Refining a minibinder against a spider MATH domain protein

The target is a MATH domain-containing protein from Araneidae.

Target sequence: MAYIDDQPLPVEIDGENCHEVEFNFTLLDYHDVETVGYTKEHKIKCRTLKTEWSVWLIFQKQDPDISCIINICRTDVKETTVTASFGLTIHNPVNLEFKEIATFPETEVERNWNFKQTVRPVVPAGNAVLLDGGNLSVKFCLKVAGCH

Starting binder: DIGRIFTYFIDKKEIEYDGKKYTLYIFIQHYKDENGEDVYLLPLLLLDKDNNMVDSGKYKIPPENNKLAEELIKSK

Computed backbone of the complex, before any changes:
Amino acid sequence: MAYIDDQPLPVEIDGENCHEVEFNFTLLDYHDVETVGYTKEHKIKCRTLKTEWSVWLIFQKQDPDISCIINICRTDVKETTVTASFGLTIHNPVNLEFKEIATFPETEVERNWNFKQTVRPVVPAGNAVLLDGGNLSVKFCLKVAGCH
Amino acid sequence: DIGRIFTYFIDKKEIEYDGKKYTLYIFIQHYKDENGEDVYLLPLLLLDKDNNMVDSGKYKIPPENNKLAEELIKSK
């Protein structure tokens, strides 16, 4: 049975112009996936504008592939527009192989903005080196600028 | 310090409302709180036919129902 193993707190780095938030989790038993999901809600730790974000990643078997449905939403009601980008990376922490499987370039994002993308396949054919004993390590990185 | 958070898929339900099709995803999340006690959450996600998020929520399962949550996870 496939499931998601998640760290309780994302890593957030406060830069001069931006905040970078890193969400890390492991999908266990990748080849046994029928459906598994990752969800996280996060409030950016900004001094002046604390935007709020909801991330959903649904991994599904779509024979012969495993696909991922990505939904990201800015959930705060503040009127100020910010700039955001994100990337989704899979990696093997043992052999350090990695691949960025989705990216969204720096874009102006208003309140209630949402984004959807489907990645198919999550692990490309012939890239079993990206799996650690059948487990998939996933990094989702959100960058928010223009909030301070 | 809470432990790691585990998320399990429970069910996917196709819903038709007002001529439109939706998919409801039902999960259970499990972690141990700072006192080592089991906590179960019920994340729900509603997607439209194009997989856009229409709504979502996350609800705490009352502790008296923890055994049921464990059984649902095992049945999958």
């Amino acid at each position: 049975m496939a499931y998601i193993d998640d760290q309780p707190l994302p890593v957030e780095i406060d830069g001069e112009n931006c905040h970078e938030v890193e969400f890390n989790f492991t999908l266990l038993d990748y080849h046994d996936v029928e459906t598994v999901g990752y969800t996280k809600e996060h409030k950016i730790k900004c001094r002046t504008l604390k935007t709020e974000w909801s991330v959903w990643l649904i991994f599904q078997k779509q024979d012969p592939d495993i696909s991922c449905i990505i939904n990201i939403c800015r959930t705060d009601v503040k009127e100020t527009t910010v700039t955001a980008s994100f990337g989704l990376t899979i990696h093997n922490p043992v052999n350090l192989e990695f691949k960025e499987i989705a990216t969204f370039p720096e874009t102006e994002v208003e309140r209630n903005w949402n984004f959807k993308q489907t990645v198919r396949p999550v692990v490309p054919a012939g890239n079993a080196v990206l799996l650690d004993g059948g487990n998939l390590s996933v990094k989702f990185c959100l960058k928010v600028a223009g909030c301070h | 310090d809470i432990g790691r958070i585990f998320t399990y898929f429970i069910d996917k339900k196709e819903i038709e409302y007002d001529g439109k099709k939706y998919t409801l995803y039902i999960f259970i999340q499990h972690y141990k709180d700072e006192n080592g006690e089991d906590v179960y959450l019920l994340p729900l996600l509603l997607l439209d036919k194009d997989n856009n998020m229409v709504d979502s929520g996350k609800y705490k399962i009352p502790p008296e129902n923890n055994k049921l949550a464990e059984e649902l996870i095992k049945s999958k």

All structures and outcomes here are computed, not measured, and real binding may differ.

Round 1. The modeled complex suggests that valine in place of binder Ile2, with leucine in place of Phe9, loosens binding. Val2, in a loop, still meets target Pro8, and Leu9, on the first strand, still meets target Thr35. Both smaller side chains may bury less surface, though their effects cannot be separated.

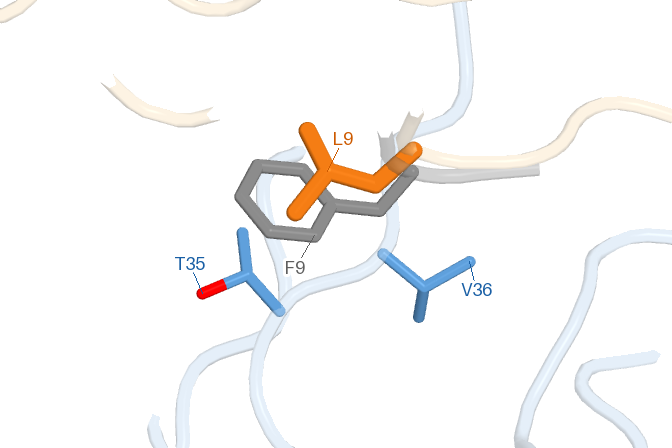
Binder Phe9 to leucine near target Thr35 and Val36, with the old side chain gray, the new orange and the target blue. In every panel, a dashed line is a polar contact in that particular model; some don't hold up in repeat predictions, and the text doesn't count them.

Round 2. Leucine in place of Tyr25, on the binder's second strand, improves predicted affinity. Tyrosine lay against target Thr35 and Ile58 and hydrogen-bonded to target Gln60. Leucine keeps only Ile58, and binder Leu47 leaves target Ile69, so the contacts do not explain the gain. This design becomes the running best.

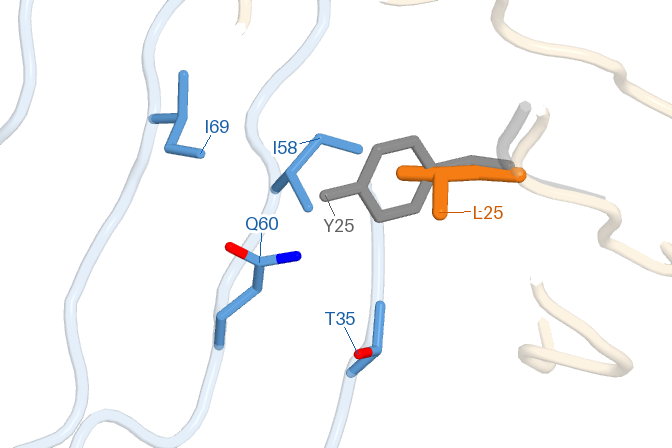
Binder Tyr25 to leucine, with target Thr35, Ile58, Gln60 and Ile69.

Round 3. A binder with arginine in place of both Phe6 and Lys76 is a weaker predicted hit than the running best. Position 6, on the first strand, still touches target Tyr3 and Asp5, and the terminal residue still touches target Met1. An aromatic ring may suit Tyr3 better than a flexible, charged chain, but neither replacement is tested alone.

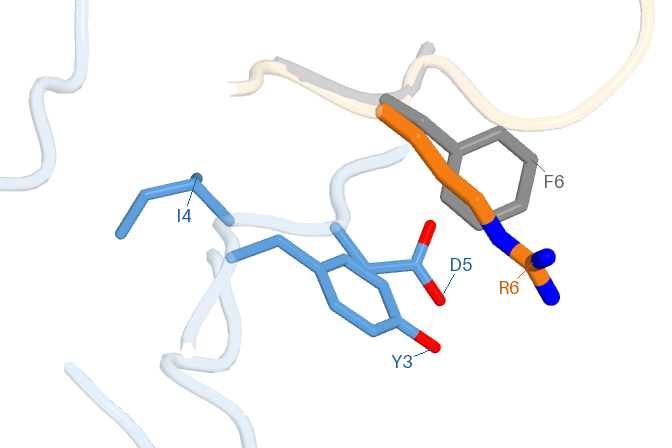
Binder Phe6 to arginine, with target Tyr3, Ile4 and Asp5.

Round 4. With phenylalanine in place of binder Thr7, valine in place of Phe9 and methionine in place of Leu44, expected binding is much weaker. Thr7 paired its backbone with target Ile4, Phe9 covered target Thr35, and third-strand Leu44 grazed target Trp56. The variant cannot be placed reliably on the target, so its contacts are unknown.

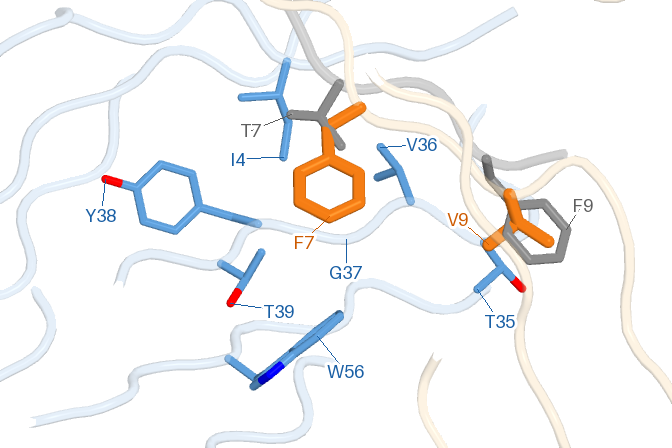
Binder Thr7 to phenylalanine and Phe9 to valine, with target Ile4, Thr35 to Thr39, and Trp56.

Round 5. Judged against the running best, proline in place of Gly3, glutamine in place of Asn51 and isoleucine in place of Lys76 greatly diminish predicted binding. These binder loop positions keep their contacts, and Gln51 adds a hydrogen bond to target Gln60. However, binder Arg4 stops resting on target Asp5 and Gln7, and binder Lys58 loses its salt bridge to target Glu41. Rigid proline may distort the loop around Arg4.

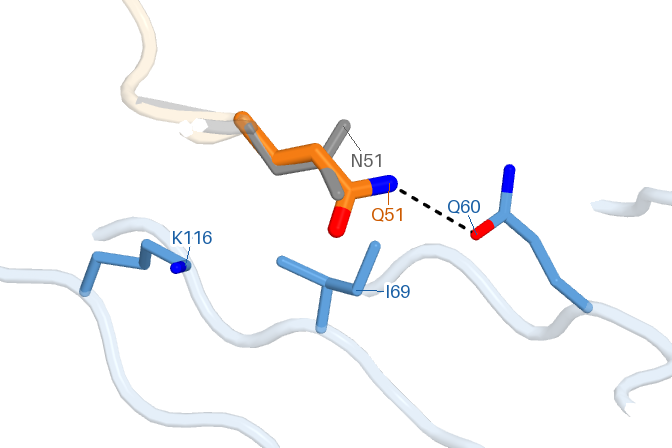
Binder Asn51 to glutamine, with target Gln60, Ile69 and Lys116.

Round 6. Modeling suggests that tyrosine in place of binder Leu25, leucine in place of Pro43 and lysine in place of Met53 together loosen binding. Tyr25 regains its original contacts. Loop residue 53 gives up target Trp56 and a backbone hydrogen bond to Asn71, while reaching target Ser54 and Cys73. On the third strand, Leu43 keeps target Trp56 but loses Thr39.

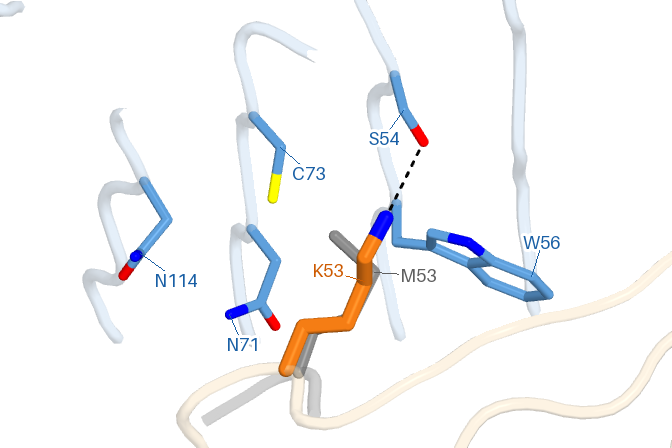
Binder Met53 to lysine, with target Ser54, Trp56, Asn71, Cys73 and Asn114.

Round 7. Serine in place of binder Thr7 sharply weakens predicted affinity. The backbone hydrogen bond moves from target Ile4 to Tyr3, and binder Arg4 loses its salt bridge to target Asp5, touching Ile4 instead. The paired strands appear to slip. Threonine's branched shape favors an extended backbone and may help keep them aligned.

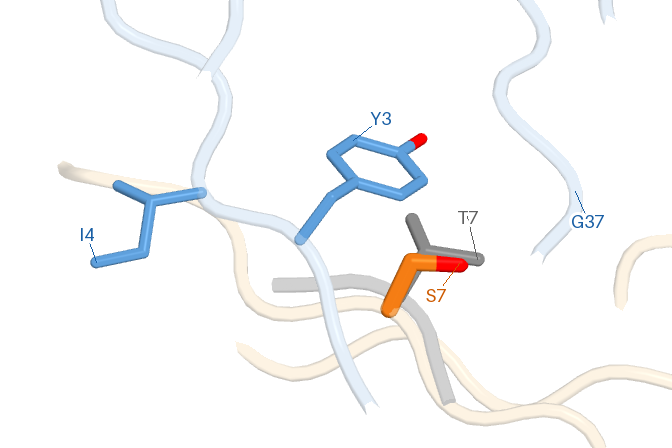
Binder Thr7 to serine, with target Tyr3, Ile4 and Gly37.

Round 8. A binder with tyrosine in place of Leu25 and lysine in place of Met53 is a stronger predicted hit, and becomes the running best. Tyr25 again meets target Thr35, Ile58 and Gln60, while Lys53 keeps only its packing on target Asn71. Binder Phe27 and Leu47 regain target Val36 and Ile69, respectively. Round 6 differs only by Leu43, which ties that setback to losing proline. Lys53 is now the sole change from the start, and may suit the polar surface around Asn71.

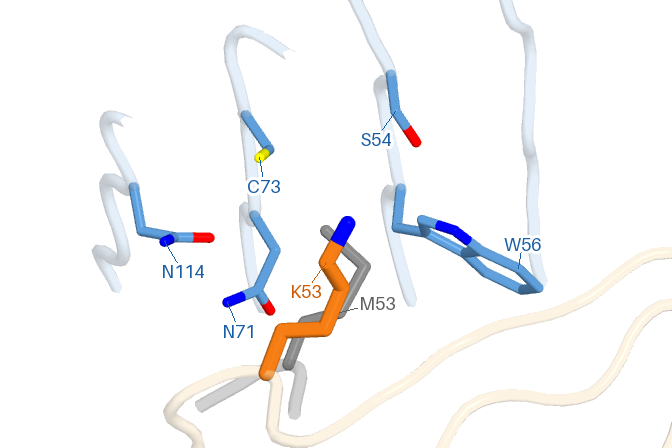
Binder Met53 to lysine, with target Ser54, Trp56, Asn71, Cys73 and Asn114.

Round 9. With arginine in place of binder Lys12, expected binding is about the same. This first-strand lysine only brushed target Thr35 and Gln60, and arginine brushes just Gln60. Exchanging positive side chains at the rim probably matters little, and Lys12 stays.

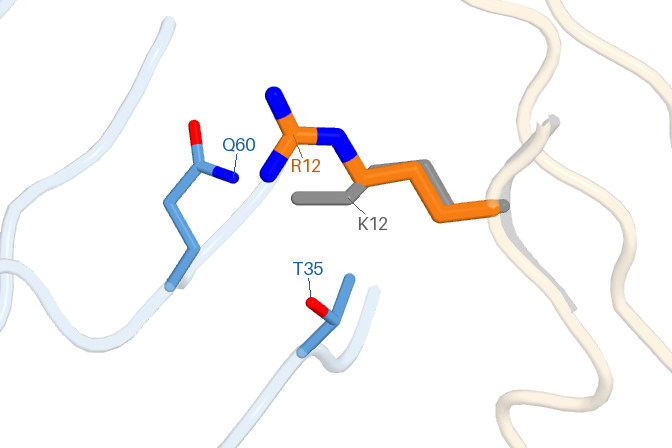
Binder Lys12 to arginine, with target Thr35 and Gln60.

Round 10. Against the running best, glutamine in place of binder Asn51 and proline in place of Lys58 greatly diminish predicted binding. Gln51 keeps target Ile69 but loses the backbone hydrogen bond to Asn71. Pro58 cannot form lysine's salt bridge to target Glu41 and, lacking an amide hydrogen, may disrupt the fourth strand. Binder Leu47 and Lys53 also lose their packing.

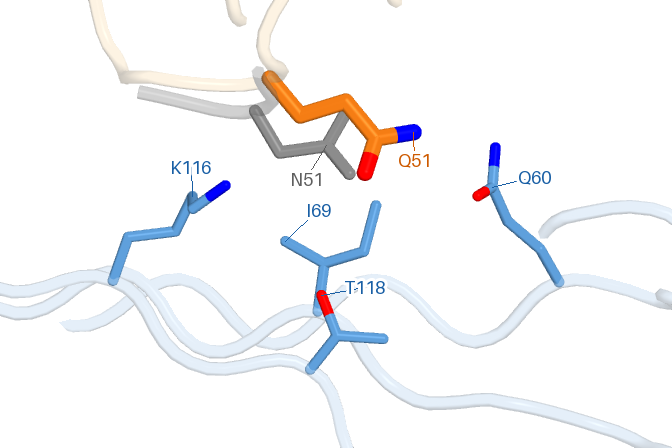
Binder Asn51 to glutamine, with target Gln60, Ile69, Lys116 and Thr118.

Round 11. The modeled complex suggests that methionine in place of binder Lys53, with isoleucine in place of Leu72, loosens binding considerably. Met53 adds target Trp56 to its Asn71 contact, and helical position 72 has no lasting target contact either way. The contacts do not explain the drop, though it agrees with the earlier preference for lysine.

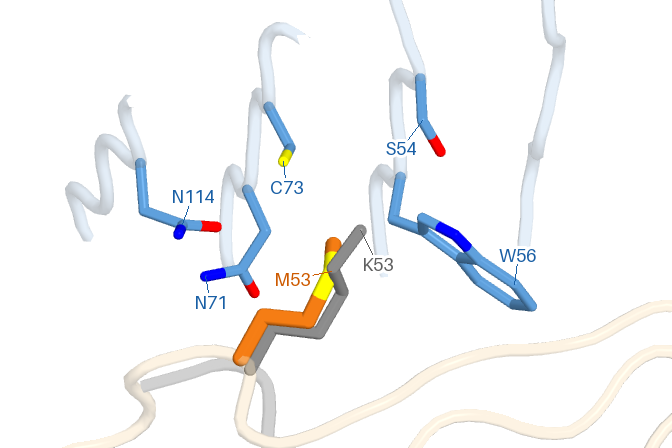
Binder Lys53 to methionine, with target Ser54, Trp56, Asn71, Cys73 and Asn114.

Round 12. Tyrosine in place of Ser56, on the binder's fourth strand, sharply weakens predicted affinity. It keeps target Trp56 and adds packing and a hydrogen bond with target Glu41. Elsewhere, binder Tyr8 leaves target Met1, binder Leu47 leaves target Ile69, and the backbone bond to target Asn71 passes from Asn51 to Lys53. The bulky ring may push the binder out of position.

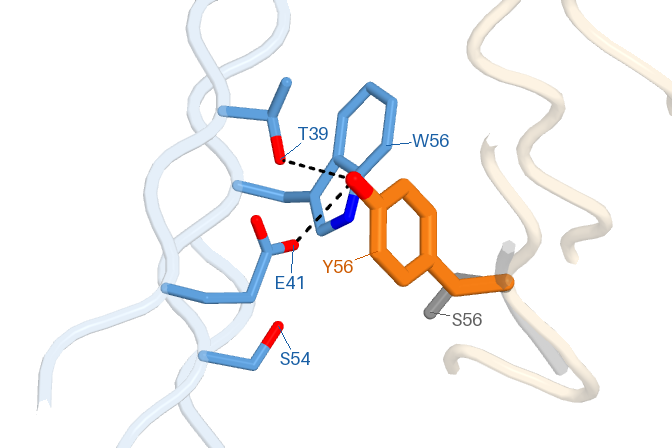
Binder Ser56 to tyrosine, with target Thr39, Glu41, Ser54 and Trp56.

Round 13. A binder with valine in place of Phe27 is a comparable predicted hit. The second-strand ring spanned target Val36, Gly37, Trp56 and Ile58, whereas valine reaches only Trp56. Other contacts fade too, but new hydrogen bonds from binder Lys12, Gln29 and Lys53 to target Gln60, Thr39 and Asn114, respectively, may compensate. Phe27 stays.

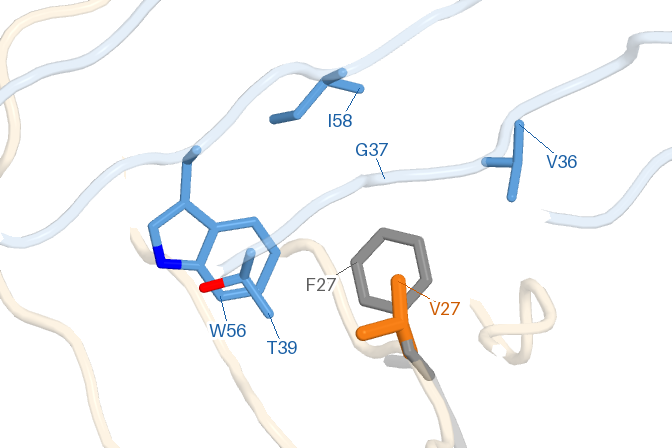
Binder Phe27 to valine, with target Val36, Gly37, Thr39, Trp56 and Ile58.

Round 14. With lysine in place of binder Ile2, arginine in place of Phe6 and histidine in place of Asn66, expected binding is much weaker. Lys2 loses target Pro8, and Arg6 keeps target Tyr3 but not Asp5. Helical position 66 stays off the interface. Charged side chains seem poor partners for these two target rings, although the blame cannot be divided.

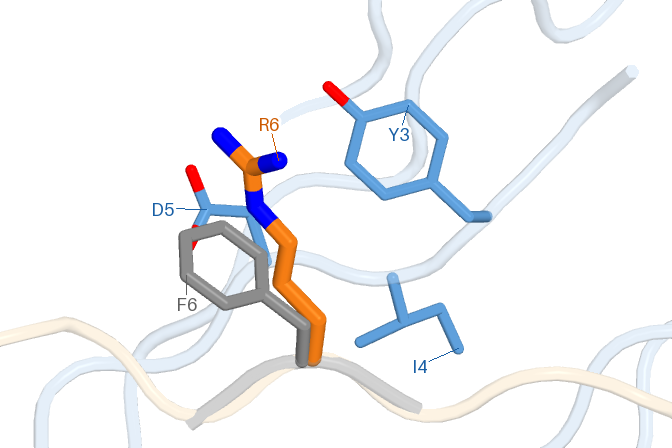
Binder Phe6 to arginine, with target Tyr3, Ile4 and Asp5.

Round 15. Judged against the running best, arginine in place of binder Ile5 and valine in place of Thr7 greatly diminish predicted binding. Their backbone bonds to target Asp6 and Ile4 survive, and Val7 adds packing on Ile4. Yet both Arg5 and binder Ile2 lose target Pro8. Uncovering that nonpolar ring is a plausible cost, and threonine's hydroxyl may matter too.

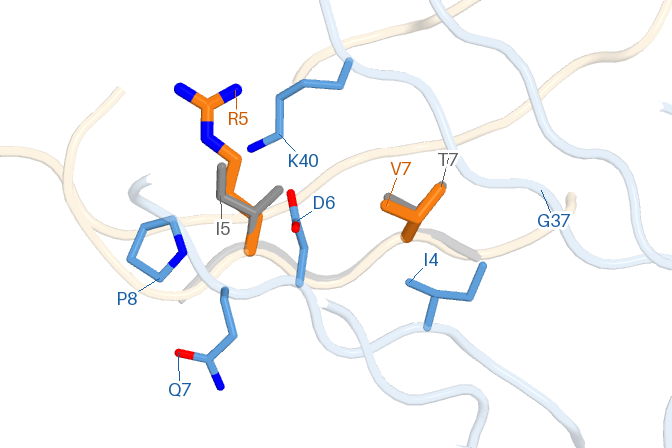
Binder Ile5 to arginine and Thr7 to valine, with target Ile4, Asp6, Gln7, Pro8, Gly37 and Lys40.

Round 16. Modeling suggests that phenylalanine in place of binder Tyr25, aspartate in place of Ser56 and aspartate in place of Asn65 tighten binding. Phe25 keeps target Thr35 and Ile58 and now packs against Gln60 without a hydrogen bond. Asp56 gains a hydrogen bond to target Trp56, and binder Lys53 gains one to target Ser54. Loop residue 65 makes no stable target contact. The new bonds may outweigh the loss of binder Leu47's packing and Lys58's salt bridge. No replacement earns sole credit, and all three enter the running best.

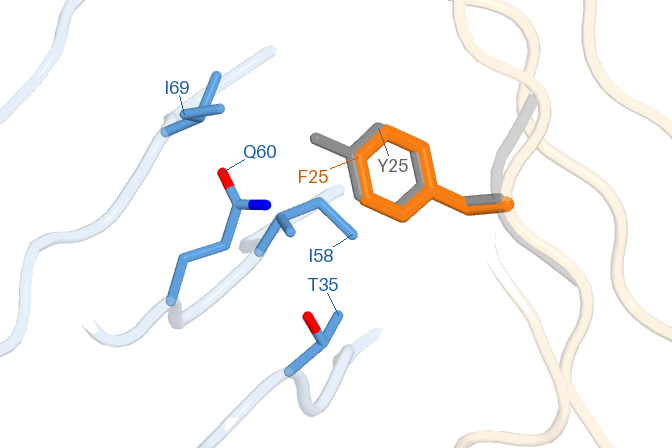
Binder Tyr25 to phenylalanine, with target Thr35, Ile58, Gln60 and Ile69.

Round 17. Methionine in place of binder Ile2, alanine in place of Arg4 and leucine in place of Phe27 sharply weaken predicted affinity. Met2 only grazes target Pro8, Ala4 loses the salt bridge to target Asp5, and Leu27 loses target Val36 and Ile58. Since valine was tolerated at 27, the two loop replacements are the likelier cause.

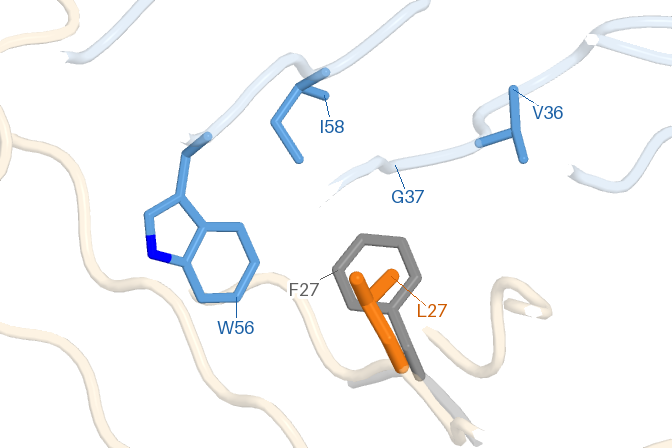
Binder Phe27 to leucine, with target Val36, Gly37, Trp56 and Ile58.

The best design overall comes from round 16. It differs from the start by Phe25, Lys53, Asp56 and Asp65, and is predicted to bind far better, with a confidently modeled interface.

Final binder: DIGRIFTYFIDKKEIEYDGKKYTLFIFIQHYKDENGEDVYLLPLLLLDKDNNKVDDGKYKIPPEDNKLAEELIKSK

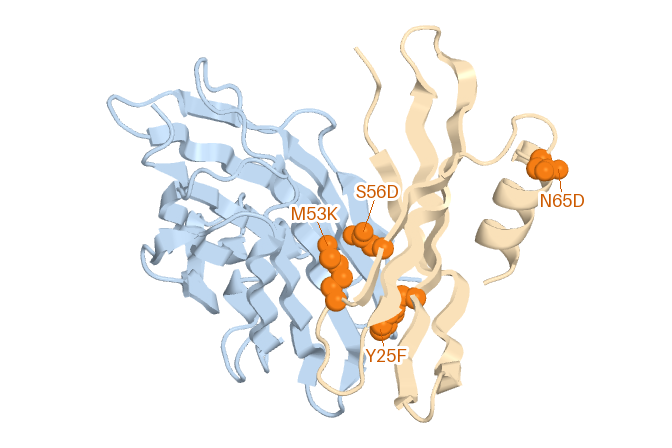
The final complex, with the target pale blue, the binder pale orange and side chains changed from the start as orange spheres.

Along the target's N-terminal strand, the predictions favor backbone pairing from binder Ile5 and Thr7 to target Asp6 and Ile4. They favor nonpolar Ile2 and Ile5 over target Pro8, aromatic Phe6 against target Tyr3, and positive Arg4 beside target Asp5. Much of this evidence comes from combined replacements, but every change tried here fares worse.

Across target Thr35, Trp56 and Ile58, the predictions favor a hydrophobic face of binder Phe9, Phe25, Phe27, Pro43 and Leu45, with some latitude at 25 and 27. Polar residues suit its border: binder Asn51 and Lys53 near target Asn71, and a small hydrogen-bonding side chain at binder position 56 beside target Trp56.

The clearest things to avoid are serine at binder position 7, leucine at 43 and tyrosine at 56. Charges at 2, 5 or 6 and new prolines at 3 or 58 are also suspect. An added contact does not ensure better predicted binding when the rest of the interface shifts to accommodate it.